The target is a DUF3854 domain-containing protein from Ruminococcus, and the binder is a 68-residue minibinder.

Target sequence: MPNNLPFSIIDIAMLCGVDVPNSRGKNYVLVDCPLCGRKKSMSLKLDEDVFSCHCAGGNGGMLDLYKKLNNCYDKSNGDVIREIKAKLNINDDYAKNQKISKPIPQVKKLSKNEVLPHMQKADKAYRCLLNLLGLSAKHKKDLLERGISNANIEKYMFRSVPVLGYEYFAKNVAEQCDIQGVAGFMQDSRSQSLSFIPKLTGIIIPVQNIFGLIEGLQIRLDKPIRKTRYIWLSSDSLVGGGKATTPAYFVESSKETDTCIITEGAFKAIIPNQYKDLTVLGLAGVGNQGCLDYVLPELKRKGYTKIIEAFDADFRTNPDVLHHRERLEKTCREADFNFTRYVWNLEDGKGFDDFIINRIKRKNASRV

Starting binder sequence: SVKDLIERVKEQIIGAAPQQQGPLKTSLRFLQRINRIPGIENYEVVEADYIVRPDGSVDNILRLRRIQ

Predicted starting complex, target first:
Amino acid sequence: MPNNLPFSIIDIAMLCGVDVPNSRGKNYVLVDCPLCGRKKSMSLKLDEDVFSCHCAGGNGGMLDLYKKLNNCYDKSNGDVIREIKAKLNINDDYAKNQKISKPIPQVKKLSKNEVLPHMQKADKAYRCLLNLLGLSAKHKKDLLERGISNANIEKYMFRSVPVLGYEYFAKNVAEQCDIQGVAGFMQDSRSQSLSFIPKLTGIIIPVQNIFGLIEGLQIRLDKPIRKTRYIWLSSDSLVGGGKATTPAYFVESSKETDTCIITEGAFKAIIPNQYKDLTVLGLAGVGNQGCLDYVLPELKRKGYTKIIEAFDADFRTNPDVLHHRERLEKTCREADFNFTRYVWNLEDGKGFDDFIINRIKRKNASRV
Amino acid sequence: SVKDLIERVKEQIIGAAPQQQGPLKTSLRFLQRINRIPGIENYEVVEADYIVRPDGSVDNILRLRRIQ
Repeated sequence: MPNNLPFSIIDIAMLCGVDVPNSRGKNYVLVDCPLCGRKKSMSLKLDEDVFSCHCAGGNGGMLDLYKKLNNCYDKSNGDVIREIKAKLNINDDYAKNQKISKPIPQVKKLSKNEVLPHMQKADKAYRCLLNLLGLSAKHKKDLLERGISNANIEKYMFRSVPVLGYEYFAKNVAEQCDIQGVAGFMQDSRSQSLSFIPKLTGIIIPVQNIFGLIEGLQIRLDKPIRKTRYIWLSSDSLVGGGKATTPAYFVESSKETDTCIITEGAFKAIIPNQYKDLTVLGLAGVGNQGCLDYVLPELKRKGYTKIIEAFDADFRTNPDVLHHRERLEKTCREADFNFTRYVWNLEDGKGFDDFIINRIKRKNASRV
Repeated sequence: SVKDLIERVKEQIIGAAPQQQGPLKTSLRFLQRINRIPGIENYEVVEADYIVRPDGSVDNILRLRRIQ
């Protein structure tokens, strides 16, 4: 299979008229097979630049796909490459810094003994990166208006997603840290970069887990994409990259306590800790409970015995989340935690963070 | 759009450390020249970055796609 070609299997499919879904952050996509016509039956593997379908002629590389779809088997590989470059409007100066080395296989599922060292590696790389990044006045104002203090903005290292400098920042980090397999980074034998793109704008929320390690970079988008406000920085399908995880945000009380609150979202963890000195675990989403495999044992080791669920007030009437709430309770009780739910009226705030802030506002208003 | 990218780069420059500002300002000037091209508003930005070569010079990367 040729490597270092300035195009991908996706480029070939699109050039040949195949309707290709969004492939960003994916190892493969499914398309309607242009050879046999079956819906969603051909896979395009982005890390290997191959296609595969169950039909008789339905597997091969980039040049094979092009030759099959353009019926040009009599052309040399060099001629086909030249033809593809011309049709894609690729020139040597433009493609020079986009030359793709042979894809380094993505880090597959880590074994148990590799998980913590990988978290430590990622933490070092992320802290180095965050020290190079800034926070815009607009984003700082947004954080302050949400109720996050100046001290906590600095402590939790909120940053703005950079617009340019992806290679510059990644090279700087790579000089000090191992970035191999760290989500958000990419590297090959010659270059390093970050996985940001021009349309991705927002606030970087470094997610510190129960071990005090930055396990991932969450992004609160300035403008939602398909109603999604939060995404995770990932480089899963990129050379030398890593798969984003969905870690829970952990903030610990300064006081000795046996009680951990579980809610959803980083701000819903930070705000109650900031104002009420509570220990809070903010899940990435109500269904993102995989991290509990290591979080619950660590809570036990820290001396916690009680869990209070404080999901959004309107979750009581949402049947789509009932399964996740029941699963959380079962998991916590099986781990020998006392489990209760905190209930409040929706008028007092949707989220636990809003509830805390609104109670403070009402208390202050009654003094006036 | 290239116009939107320009405004965001201006914001990044304001928040940037002194050693980062030179390359960013070079890229801003490049983008401002591109923005003067007639019809550029019909294109979306697919990729944008800068590269600092070993001699300290700055190369700009800009890939565009027609919106329709």

Every outcome and contact described here is a structure prediction model's opinion of the interface; none of it was measured in a laboratory.

## Candidate 1: R8W + S27F

This pair of swaps ranks far worse than the starting design, which remains the incumbent. R8 sits on the binder's first helix, where its side chain packs against V163 and T201 of the target and hydrogen-bonds to the backbone of P198. S27, on the second helix, makes only marginal contact with the target's L164. With both aromatics in place, the model no longer settles on a confident arrangement. Two bulky side chains may be too much for this surface, but the pair doesn't show which one does the harm.

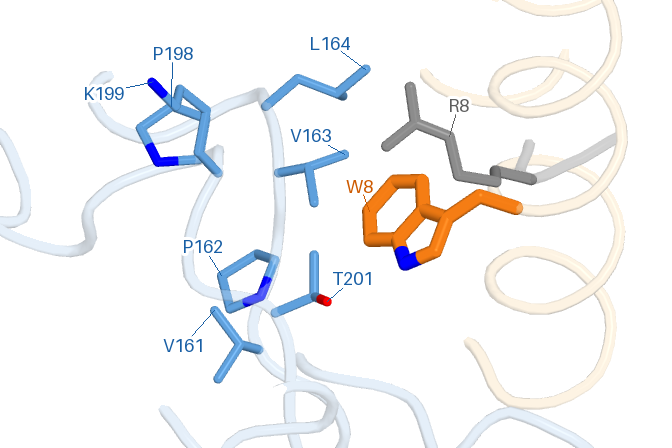
R8W in close-up, with the old side chain in gray, the new one in orange and target residues V161, P162, V163, L164, P198, K199 and T201 in blue. Here and below, any dashes link polar atoms that lie close in one sampled model; the text follows the consensus of the predictions, so the two can differ.

## Candidate 2: L24K

The calculation strongly disfavors this single swap, and the incumbent stays. L24 lies on the binder's second helix and packs against the target's L164, one leucine against another. Lysine puts a positive charge where there was a greasy side chain, and the predicted pose loses its confidence. The likely reason is polarity: L164 offers a hydrophobic surface and nothing to pair with a charge.

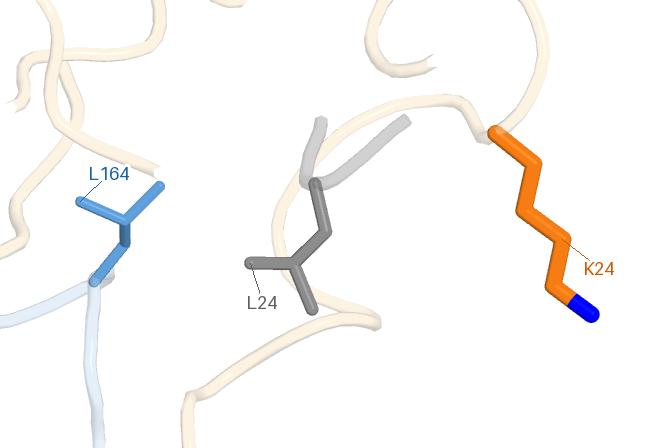
L24K, laid onto the earlier design's pose, beside target residue L164.

## Candidate 3: A17R

This one ranks better and becomes the new incumbent. A17 sits in the loop between the binder's two helices and has no lasting contact with the target. In its place, R17 is modelled hydrogen-bonding to the backbone of the target's N131, and the whole pose shifts. The arginine also comes near R159, a like charge that should count against it. The gain plausibly comes from a long, polar side chain reaching a target that alanine is too short to touch.

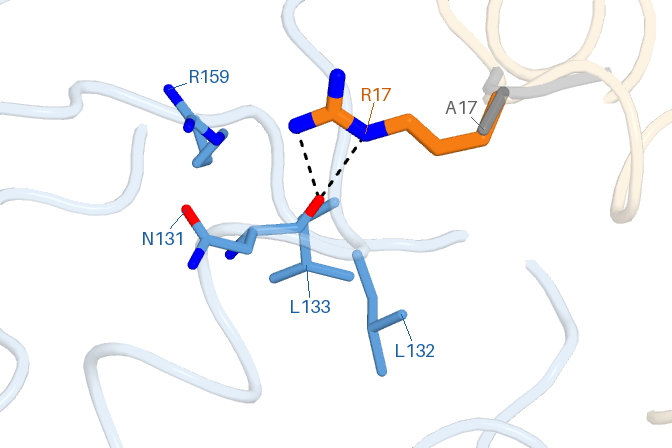
A17R, with the old binder laid onto the new pose, and target residues N131, L132, L133 and R159.

## Candidate 4: Y43W + I51L

Together these swaps rank worse, so the A17R design is still the incumbent. Both positions are on the binder's first strand. Residue 43 has no steady target contact as tyrosine or as tryptophan, while residue 51 packs against the target's E167 as isoleucine and as leucine alike. The differences lie elsewhere: the pose shifts, V45 gains packing against P198, and Q20 loses its hydrogen bond to the backbone of L132. That lost bond may contribute, but the blame can't be divided between the two swaps.

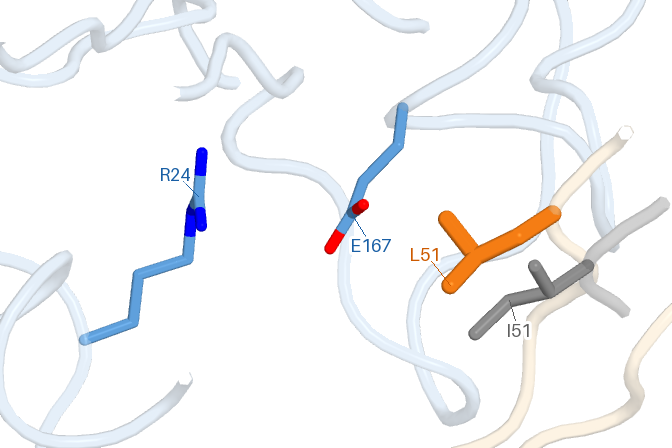
I51L in close-up, with target residues R24 and E167.

## Candidate 5: Y43R + Y50V

The pair is far inferior by the score, and the incumbent holds. Residue 43 again touches nothing steadily, now as arginine. Y50, also on the first strand, is the better-connected position: its ring packs against L164, G165 and Y168 of the target, whereas V50 keeps only L164. A smaller side chain covers less of the target, which probably hurts, although Y43R was not tested apart from it.

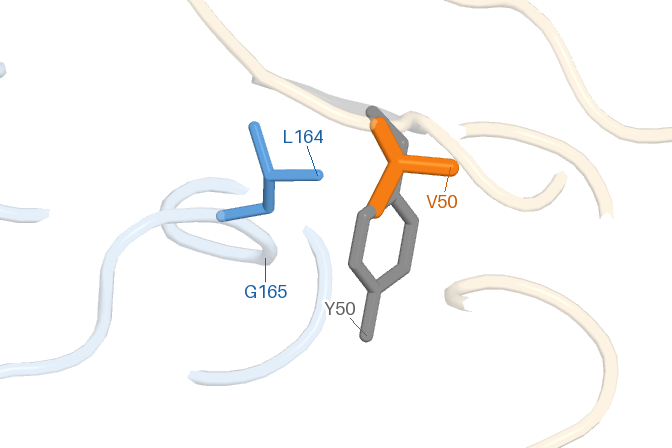
Y50V, with the old binder laid onto the new pose, and target residues L164 and G165.

## Candidate 6: L24Q + E47Q

This candidate is computed to be highly unfavorable, and it leaves the incumbent in place. L24 returns, this time exchanged for an uncharged polar side chain, while E47 on the first strand, which only grazes the target's P198, loses its negative charge. Again the model finds no arrangement it trusts. Glutamine's polarity is a poor match for L164, much as lysine's was, but the E47Q swap may share the responsibility.

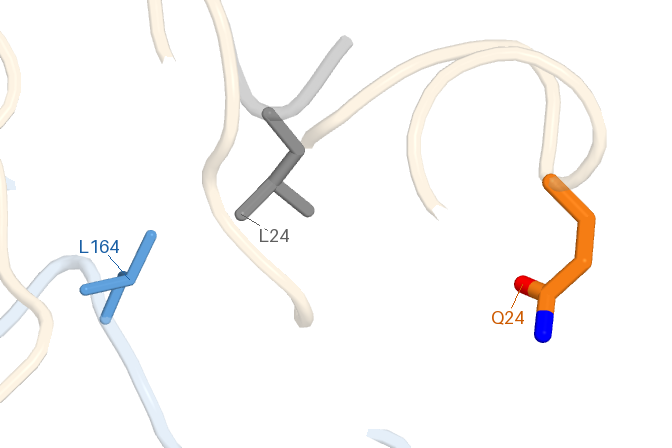
L24Q, laid onto the earlier design's pose, beside target residue L164.

## Candidate 7: Q20I

Isoleucine at position 20 ranks worse, and the incumbent is unchanged. On the binder's second helix, Q20 hydrogen-bonds to the backbone of the target's L132 and packs against F169. I20 trades the hydrogen bond for extra packing on Y168. The pose also shifts, costing R8 its contact with T201 and L24 its contact with L164. A greasy side chain cannot replace the lost hydrogen bond, and that is the simplest reading of the result.

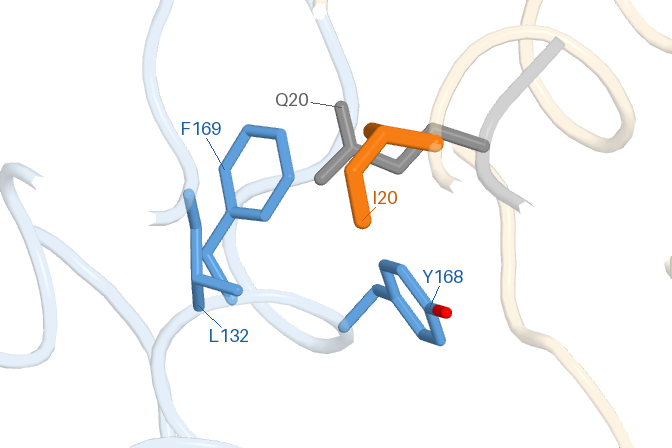
Q20I in close-up, with target residues L132, Y168 and F169.

## Candidate 8: R8A

The calculation favors this swap, which becomes the new incumbent on top of A17R. It trims R8 on the first helix down to a methyl group. The packing on T201 and the hydrogen bond to the backbone of P198 both disappear, leaving A8 against V163 alone. Meanwhile the pose shifts and R17 gains a hydrogen bond to the backbone of the target's L133. The arginine's own contacts were apparently dispensable, and a small side chain may simply let the helix sit more comfortably.

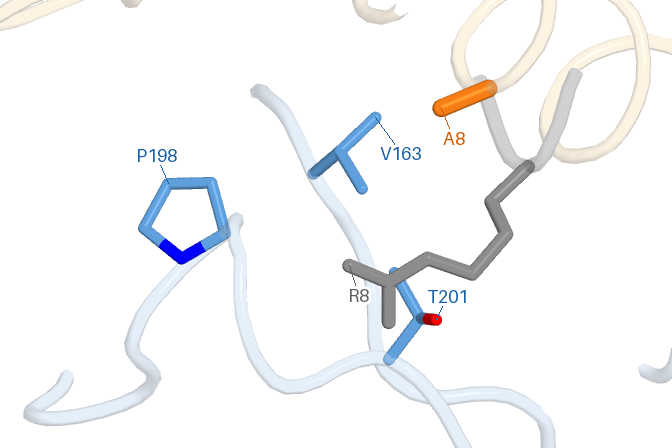
R8A in close-up, with target residues V163, P198 and T201.

## Candidate 9: A48G

Removing one methyl group from the first strand ranks far worse, and the incumbent stays. Residue 48 brushes V163 and L164 of the target both before and after. Around it, Q12 exchanges its hydrogen bond to the backbone of L164 for one to V161 and picks up packing on V163, while L24 lets go of L164. Glycine is more flexible than alanine, so a less well-held strand is a possible cause, though the contacts don't prove it.

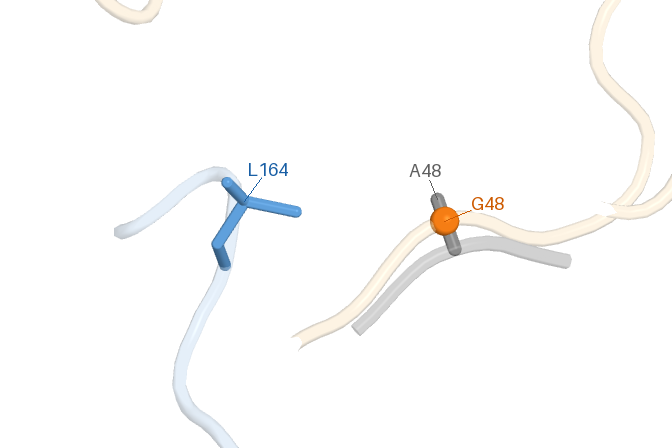
A48G in close-up, with target residue L164.

## Candidate 10: D49E

Lengthening this acid is strongly disfavored by the calculation, so the incumbent is kept. D49, on the first strand, packs against G165 and Y166 of the target and hydrogen-bonds to their backbone. E49 retains all of that and adds a hydrogen bond to the backbone of E167. The contact list therefore offers no explanation. The charge is the same and only the length differs, which hints that the fit here is tight.

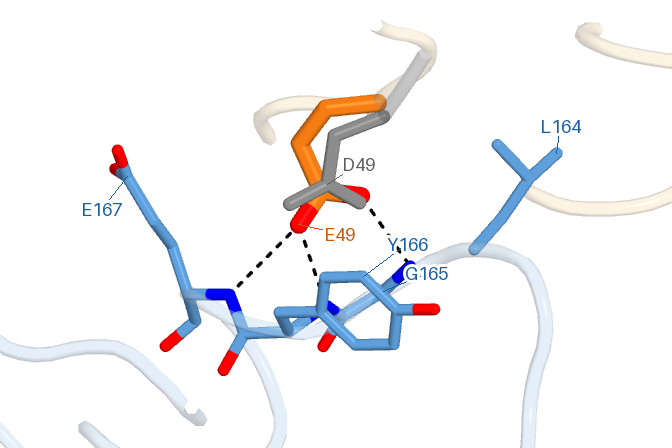
D49E, with the old binder laid onto the new pose, and target residues L164, G165, Y166 and E167.

## Candidate 11: V46E

This swap makes next to no difference to the ranking, and the incumbent remains. Residue 46 is on the first strand but has no steady contact with the target, either as valine or as glutamate. A side chain that isn't engaged with the target can plausibly change from greasy to charged at little predicted cost.

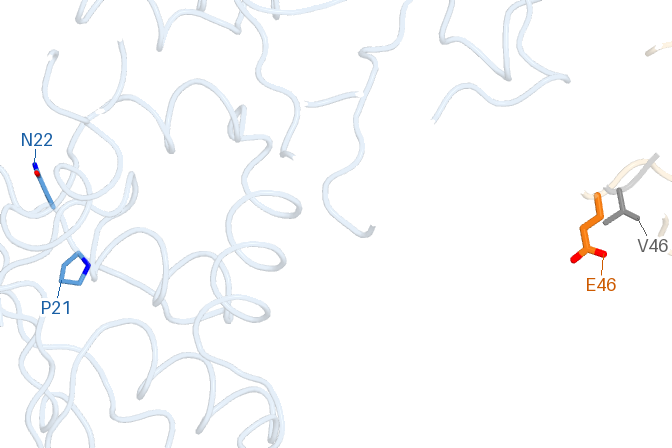
V46E in close-up, with target residues P21 and N22.

## Candidate 12: Q20E + N60H

The pair ranks better and becomes the new incumbent, joining A17R and R8A. In the design it replaces, Q20 packs against the target's F169, and E20 does the same. Residue 60, on the second strand, has no steady contact before or after. R17 gives up its hydrogen bond to the backbone of L133, but also its uneasy closeness to R159. The contacts don't account for the improvement, and the credit can't be assigned to either swap.

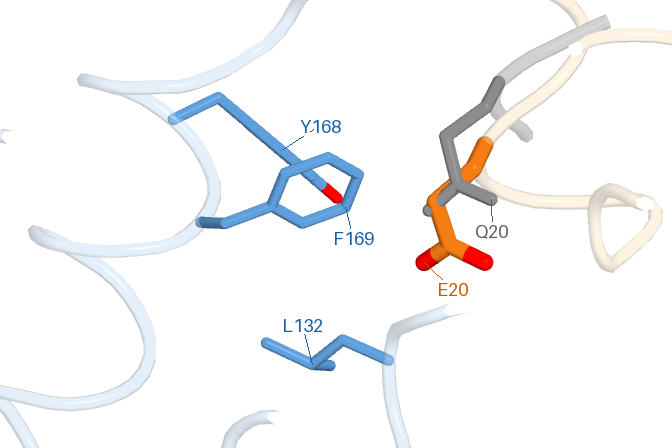
Q20E in close-up, with target residues L132, Y168 and F169.

## Candidate 13: E44D + Y50F

By the score this candidate is level with the incumbent, which is retained. On the first strand, E44 hardly meets the target's K199, while D44 is modelled in a salt bridge with it. F50 keeps all the packing that Y50 has on L164, G165 and Y168. The pose shifts, and E20 gains contact with Y168. Position 50 evidently tolerates losing its hydroxyl in this pairing, presumably because the aromatic ring does most of the work.

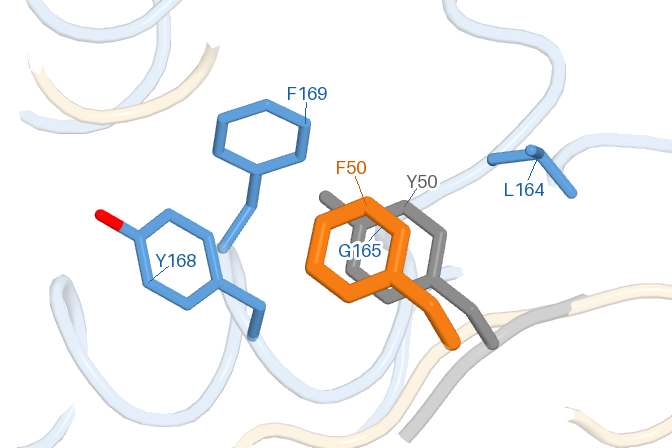
Y50F in close-up, with target residues L164, G165, Y168 and F169.

## Candidate 14: D49M

Methionine here is far inferior by the score, and the incumbent stands. D49 now forms a salt bridge with the target's R24, hydrogen-bonds to the backbone of G165, Y166 and E167, and packs on the first two. M49 packs on E167 and R190 instead. The pose shifts, and both L24 on L164 and I51 on E167 lose their packing. An uncharged side chain cannot pair with R24, which likely explains much of the drop.

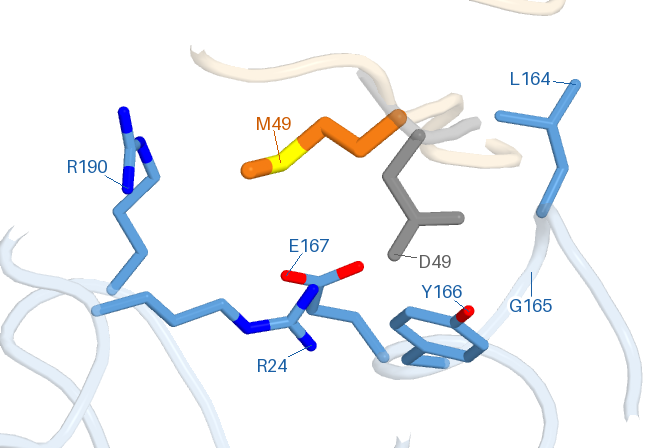
D49M in close-up, with target residues R24, L164, G165, Y166, E167 and R190.

## Candidate 15: E44F

The swap is computed to be very unfavorable, and the incumbent is kept. E44 is only lightly in touch with the target's K199, yet replacing it with phenylalanine leaves the model without a confident pose. A large aromatic in place of an acid gives up any attraction to the lysine, and its bulk may be unwelcome as well.

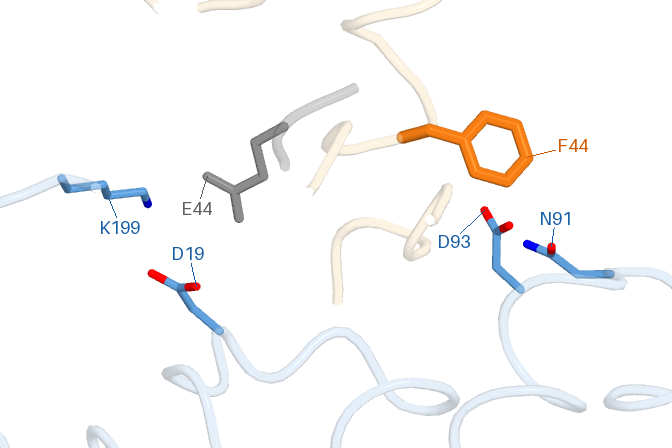
E44F, laid onto the earlier design's pose, with target residues D19, N91, D93 and K199.

The best design overall is thus the one carrying A17R, R8A, Q20E and N60H, which ranks far better than the starting point.

Final binder sequence: SVKDLIEAVKEQIIGARPQEQGPLKTSLRFLQRINRIPGIENYEVVEADYIVRPDGSVDHILRLRRIQ

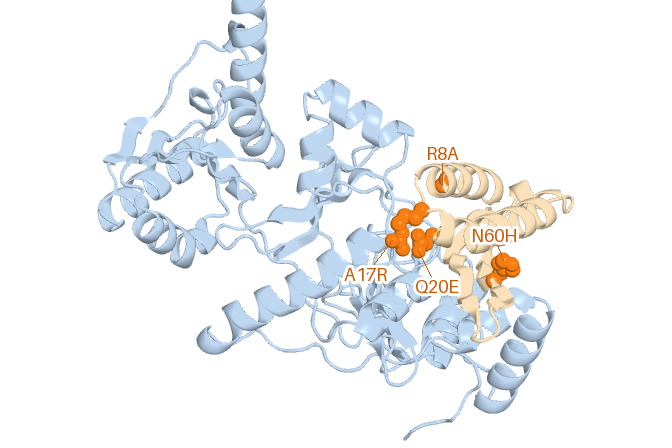
The whole final complex, with the target in pale blue, the binder in pale orange, and the side chains that differ from the start as orange spheres.

## What this target wants from a binder

The predictions favor a binder that covers the target's stretch from P162 to F169 with a mostly greasy face and a few well-placed polar groups. On the first helix, V9 packs on V163 and L164, Q12 hydrogen-bonds to their backbone, and a small residue at position 8 is preferred to arginine. On the second helix, position 24 should stay hydrophobic to meet L164: lysine fails there alone, and glutamine fails alongside E47Q.

On the first strand, position 49 calls for aspartate specifically, since both glutamate and methionine rank far worse. Position 50 appears to want an aromatic ring, with phenylalanine holding level and valine falling away, though each was tested with a partner. Alanine is preferred to glycine at 48. An acid suits position 44, near K199, and phenylalanine does not.

Arginine in the loop at 17 is favored over alanine. Position 20 should keep a polar side chain rather than isoleucine; glutamate looks acceptable, but its benefit is not separated from that of N60H. What to avoid, then, is polarity facing L164, the loss of the acid near R24, and large aromatics placed where the modelled interface has not shown room for them.